The target was an ANR family transcriptional regulator from Pasteurellaceae.

Target sequence: MDEKEQKHKEVAEKAAETERNGDYEKAARYWTKASLLTAKSAEFNWCNARSQFCQRMATRPFTGASK

Starting antibody Fv (chains H: and L:, each numbered sequentially; target residues take no prefix): VH: QVQLPESGPRLVKPSETLSLTCSVSGEPIISTDTLWTWIRQHPGKGLEWIGNIYDEEVINYSPSLKTRLTISIDTSKNQFYLRLNSATAADTAVYYCARVRLDQVTPFTSAFLMDVWGQGTTVTVSS VL: DIVMTQSPLSLPVTPGEPASISCRSSQSLLHSNGYNYVDWYLQKPGQSPQLLIYLASNRASGVPDRFSGSGSGTYFTLKISRVEAEDVGVYYCMQNLQHPPTFGQGTKVEIK

Nothing here was measured; all structures and effects on binding are predictions.

## Trial 1: H:D33R

H:D33, in CDR-H1, hydrogen-bonded to Q55. Following H:D33R, the binder was predicted to bind more strongly, and the substitution was kept. Arginine retained that bond, added hydrogen bonds to T32 and S51, and lay against Q52 and Q55. Its length and multiple donor groups probably suited this polar helical surface.

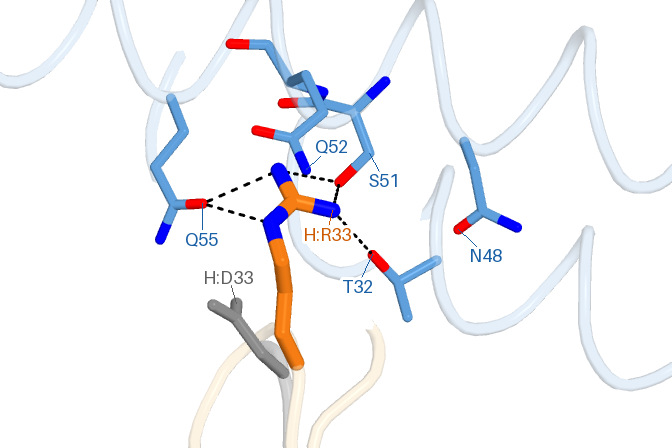
H:D33R near T32, S51, Q52 and Q55, with the old side chain gray, the new one orange and target residues blue. In every panel, a dashed line is a polar contact in that particular model; the discussion ignores those that don't recur across predictions.

## Trial 2: H:T32I/L:H31Q/L:N33D

H:T32 contacted A28 and Q55, and its backbone bonded to the target's T32. In CDR-L1, L:H31 grazed S41 and L:N33 had no consistent partner. Of the two, the variant was the better predicted binder, and it became the best design so far. Isoleucine added packing against R29, glutamine settled against S41, and aspartate brushed S41 and N45. Closer packing may have helped, but no single substitution could be credited.

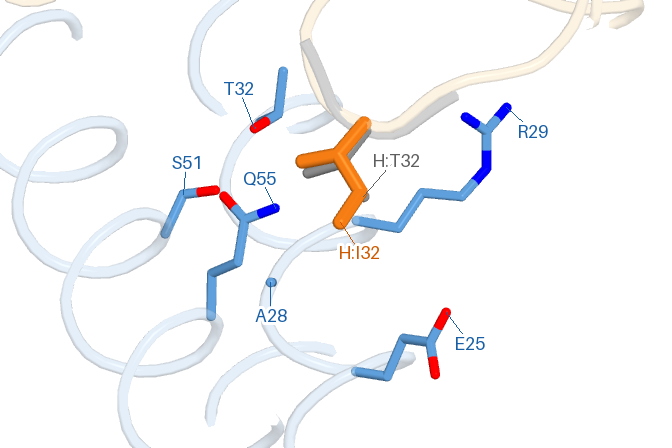
H:T32I near A28, R29, T32 and Q55.

## Trial 3: H:S31N

H:S31 bonded to R29 through its backbone. In the predictions, H:S31N performed on par with the best design so far and was not kept. The bond survived, as expected for one that needs no particular side chain, although H:D55 lost its salt bridge to R29.

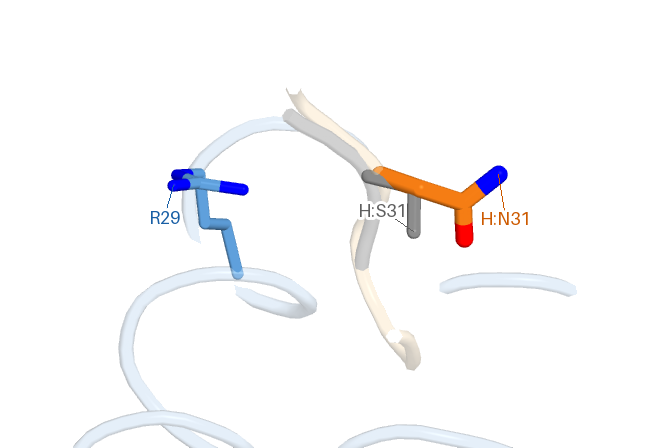
H:S31N beside R29.

## Trial 4: H:Y54K/H:L102A/H:S110G

H:Y54, in CDR-H2, lay across R29, T32, K33 and L36 and hydrogen-bonded to R29. In CDR-H3, H:L102 and H:S110 contacted F44 and N48, and the H:S110 backbone bonded to N45. Following these substitutions, predicted binding was far weaker, and they were dropped. The binder could not be placed reliably. Lysine beside R29 and K33 might have been repelled, while alanine and glycine offered little packing surface.

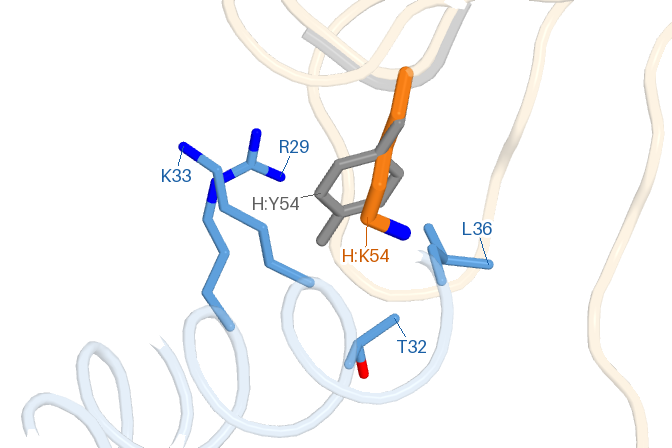
H:Y54K laid onto the earlier design's pose, near R29, T32, K33 and L36.

## Trial 5: H:Y54R/H:F112W/L:S32G

H:Y54 covered the surface from R29 to L36, H:F112 rested on L36 and F44, and L:S32 skimmed S41. Of the two, the best design so far remained the better predicted binder by a wide margin. No trustworthy complex emerged. A positive charge at H:54 was again a suspect, though the larger tryptophan might also have fitted poorly.

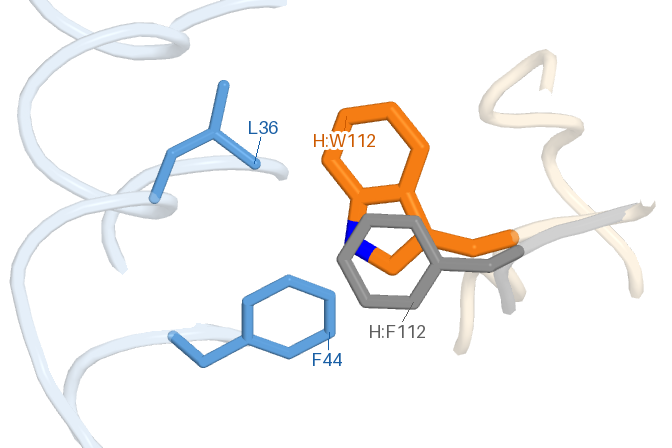
H:F112W laid onto the earlier design's pose, near L36 and F44.

## Trial 6: H:Y54E/H:P107D/H:S110N

Here H:Y54 changed along with H:P107, which lightly touched A49, and H:S110, which met F44, N45 and N48. The variant performed far worse in the predictions and was discarded. Its position on the target was uncertain. Since a negative charge fared no better than a positive one, losing the aromatic ring may have mattered more than charge, although H:Y54 was never changed alone.

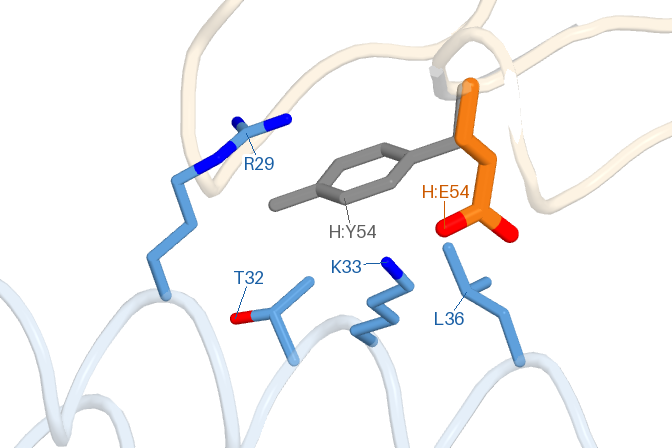
H:Y54E laid onto the earlier design's pose, near R29, T32, K33 and L36.

## Trial 7: H:R33G/H:D55E/H:T109L

H:R33 bonded to S51 and Q55 and contacted Q52, H:D55 formed salt bridges with R29 and K33, and H:T109 grazed N45. Following these substitutions, the binder was expected to bind far more weakly, so none was kept. Glycine only brushed T32, glutamate held just R29, and leucine still grazed N45. Neighboring hydrogen bonds to R29 and T32 also vanished, suggesting that this whole edge had loosened.

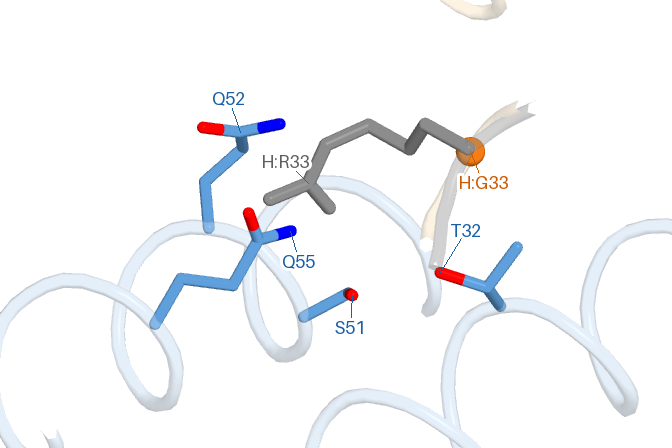
H:R33G near T32, S51, Q52 and Q55.

## Trial 8: H:F112R

H:F112 sat against the hydrophobic L36 and F44. Of the two designs, neither was the better predicted binder, and the substitution was not adopted here. Arginine kept F44 but lost L36. Elsewhere, light-chain hydrogen bonds formed to S41 and N45 while heavy-chain ones to R29 disappeared, so gains and losses may have balanced.

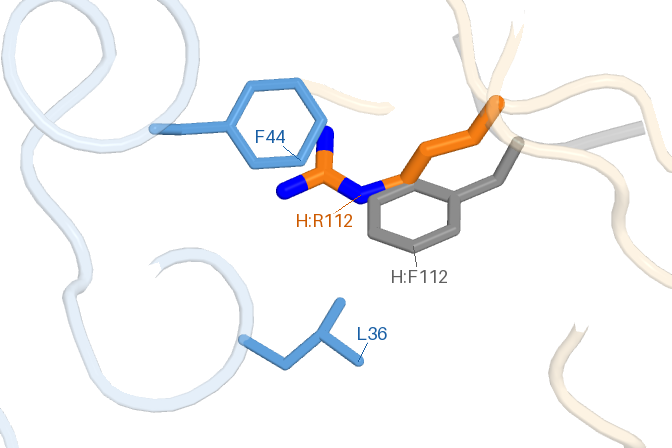
H:F112R near L36 and F44.

## Trial 9: L:Q31R

L:Q31 rested against S41. The L:Q31R variant was computed to perform about as well as the best design so far, which stayed in place. Arginine also rested against S41, and its charge apparently found no partner.

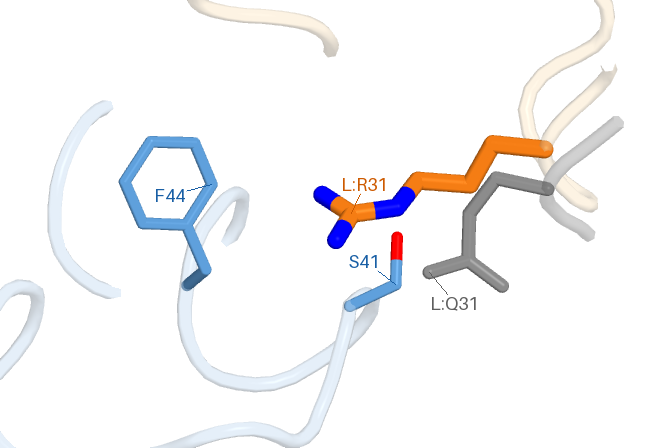
L:Q31R near S41 and F44.

## Trial 10: H:F112R/L:H99R/L:P100N

H:F112 contacted L36 and F44, while L:H99 and L:P100, in CDR-L3, had no lasting hold on the target. Following these substitutions, predicted binding was stronger, and all three were carried forward. L:R99 formed salt bridges with D2 and E5, lay along K4, L37, T38 and A39, and bonded to the L37 backbone. H:R112 kept F44, and L:N100 stayed unengaged. Because H:F112R alone had been neutral, the CDR-L3 pair probably supplied the gain, most plausibly through arginine reaching the acidic N-terminus.

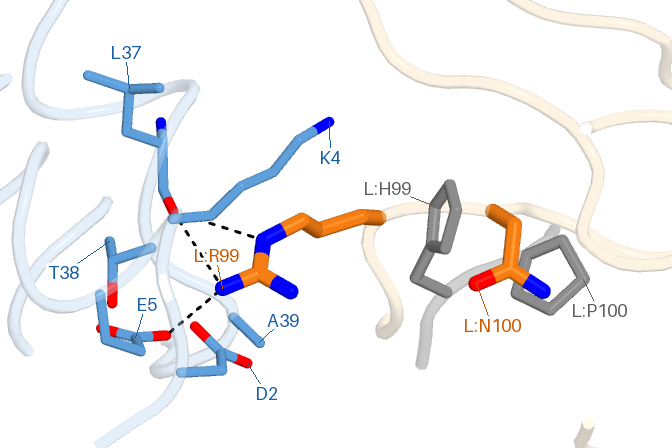
L:H99R/L:P100N, with the old binder laid onto the new pose, near D2, K4, E5 and L37 to A39.

## Trial 11: H:R33A/L:L97W/L:R99K

H:R33 engaged S51, Q52 and Q55, L:L97 skimmed A39 and S41, and L:R99 held D2, E5 and their surroundings. Of the two, the best design so far was the better predicted binder and was retained. Tryptophan gained packing on K40 and S41, but alanine merely grazed T32 and lysine K4. Lysine made neither salt bridge, suggesting that positive charge alone was insufficient at L:99.

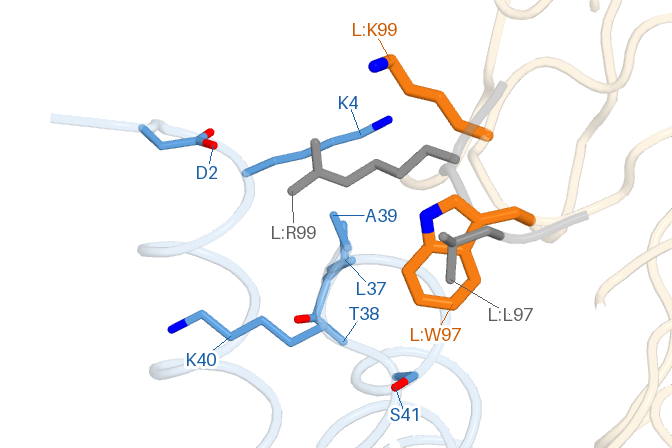
L:R99K/L:L97W near D2, K4 and L37 to S41.

## Trial 12: H:L102P

H:L102 nestled against L36 and F44. The H:L102P variant performed far worse in the predictions and was rejected. Proline lost steady contact with the target, and H:R33 lost its hold on S51. Proline probably removed useful hydrophobic packing and may also have distorted CDR-H3.

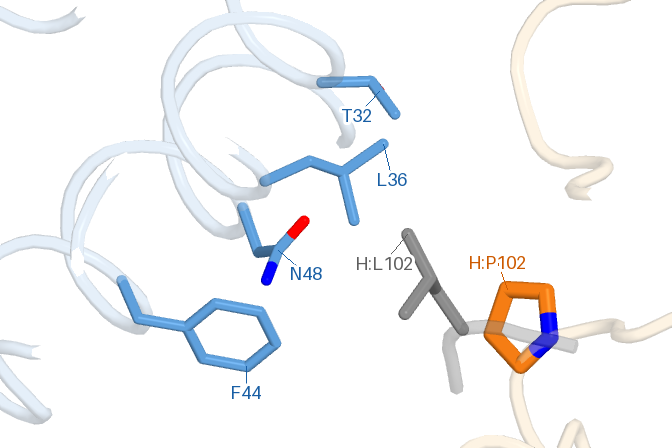
H:L102P near T32, L36, F44 and N48.

## Trial 13: H:I30F/H:R33M/H:R112F

H:I30 brushed R29, H:R33 bonded to S51 and Q55, and H:R112 contacted F44. Following these substitutions, modelled binding was weaker, and they were set aside. H:F30 leaned on R29 and H:F112 regained L36, while methionine lay against T32 and Q55 without hydrogen bonding. The added packing apparently could not make up for the lost polar contacts.

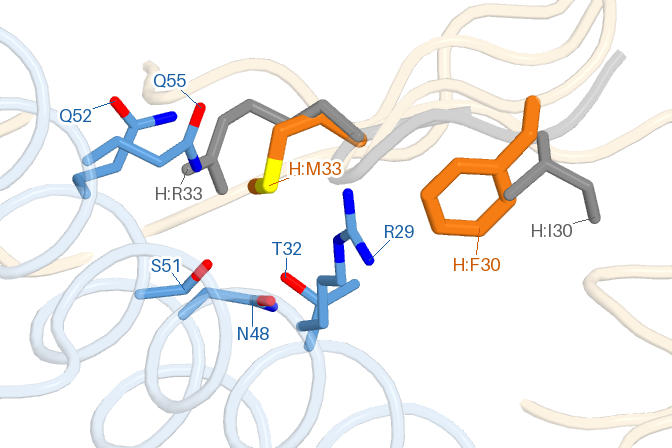
H:R33M/H:I30F near R29, T32, S51, Q52 and Q55.

## Trial 14: H:L102Y

The starting point was again H:L102 against L36 and F44. Of the two, the best design so far was predicted to bind better, so leucine stayed. Tyrosine kept both partners and added T32 and N48, yet H:R33 again lost S51. The bulkier ring may have disturbed the fit nearby; touching more residues did not guarantee a better design.

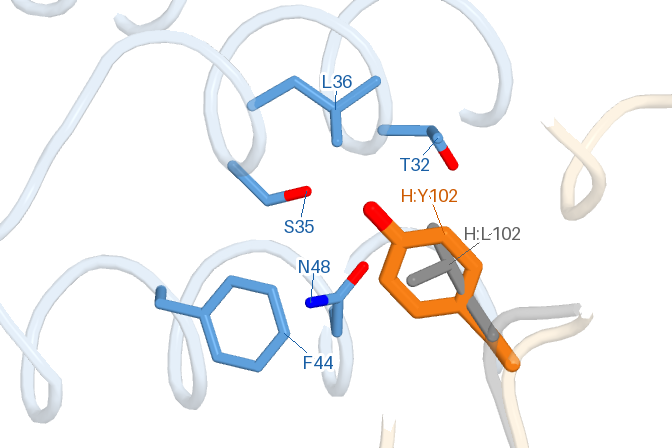
H:L102Y near T32, L36, F44 and N48.

## Trial 15: H:Y54R/H:S110R/L:R99T

H:Y54 spanned R29 to L36, H:S110 met F44, N45 and N48, and L:R99 paired with D2 and E5. The variant was computed to perform far worse and was not kept. As with every H:Y54 replacement, no dependable pose was found. Three separate contact regions changed together, so the cause could not be assigned.

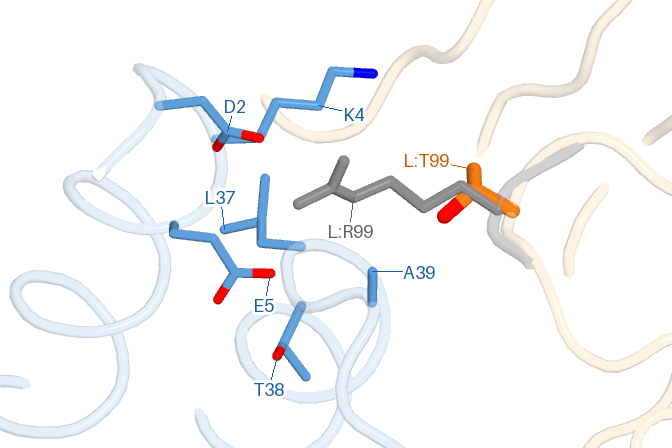
L:R99T laid onto the earlier design's pose, near D2, K4, E5 and L37 to A39.

## Trial 16: H:R33Q/H:T109Q/L:R99N

H:R33 held S51, Q52 and Q55, H:T109 skimmed N45, and L:R99 reached D2 and E5. Following these substitutions, the binder was expected to bind more weakly, and they were dropped. H:Q109 bonded to N45 and L:N99 to the backbones of L36 and T38, but H:Q33 only rested against Q55. The shorter, neutral amides probably could not replace the arginines' reach and charge.

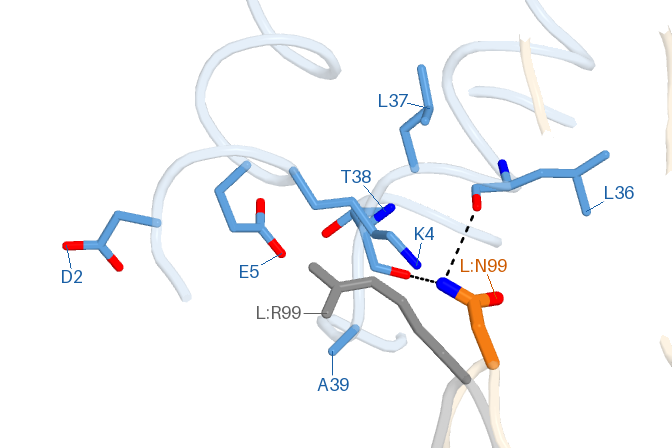
L:R99N near D2, E5, L36 and T38.

## Trial 17: H:R33T/H:V58S/H:L102F

H:R33 bonded to S51 and Q55, H:V58 contacted K33, L36 and L37, and H:L102 met L36 and F44. Of the two, the best design so far was by far the better predicted binder. Threonine still bonded to Q52 and Q55, but serine only grazed K33 and L36, and phenylalanine shifted to N48 and Q52. Lost hydrophobic packing around L36 was a plausible cause.

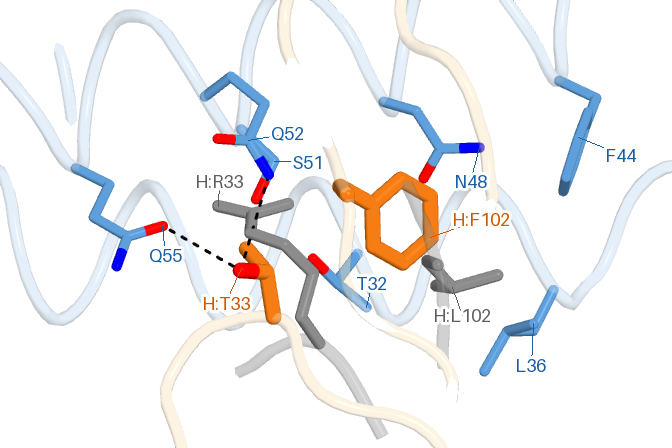
H:R33T/H:L102F near L36, F44, N48, Q52 and Q55.

## What the target wants

The best design overall came from trial 10 and carried H:T32I/H:D33R/H:F112R/L:H31Q/L:N33D/L:H99R/L:P100N. It was predicted to bind far better than the starting design, with a confidently modelled interface.

Final sequence: VH: QVQLPESGPRLVKPSETLSLTCSVSGEPIISIRTLWTWIRQHPGKGLEWIGNIYDEEVINYSPSLKTRLTISIDTSKNQFYLRLNSATAADTAVYYCARVRLDQVTPFTSARLMDVWGQGTTVTVSS VL: DIVMTQSPLSLPVTPGEPASISCRSSQSLLQSDGYNYVDWYLQKPGQSPQLLIYLASNRASGVPDRFSGSGSGTYFTLKISRVEAEDVGVYYCMQNLQRNPTFGQGTKVEIK

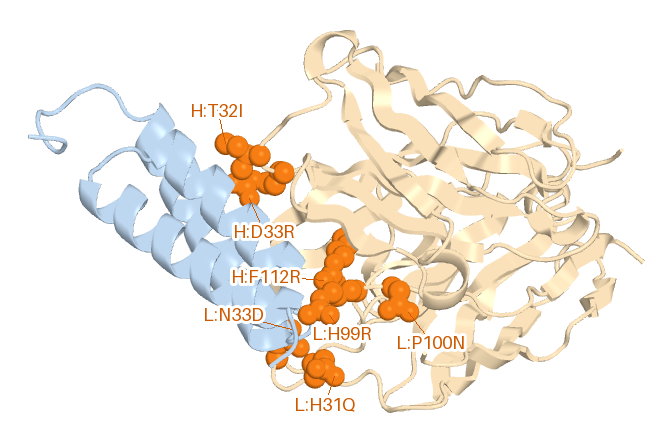
The final complex, with the target pale blue, the binder pale orange and side chains that differ from the start as orange spheres.

The predictions favored a hydrophobic center around L36 and F44, covered by aromatic H:Y54 and aliphatic H:L35, H:V58 and H:L102, with small H:S110 beside F44. On either side they favored arginine: H:R33 to hydrogen-bond with S51 and Q55, and L:R99 to pair with D2 and E5. Around these, H:I32 packed against A28 and R29, acidic H:D55 and H:E57 met K33, and polar L:Q31, L:D33 and L:Y37 bonded to S41 or N45. Positions H:31, H:112 and L:31 tolerated the single substitutions tried there.

The predictions argued against proline or a bulky ring at H:102, charged replacements for H:Y54, and giving up either of the two flanking arginines. Only H:L102P and H:L102Y were isolated among these losses, so the other warnings rested on combined substitutions.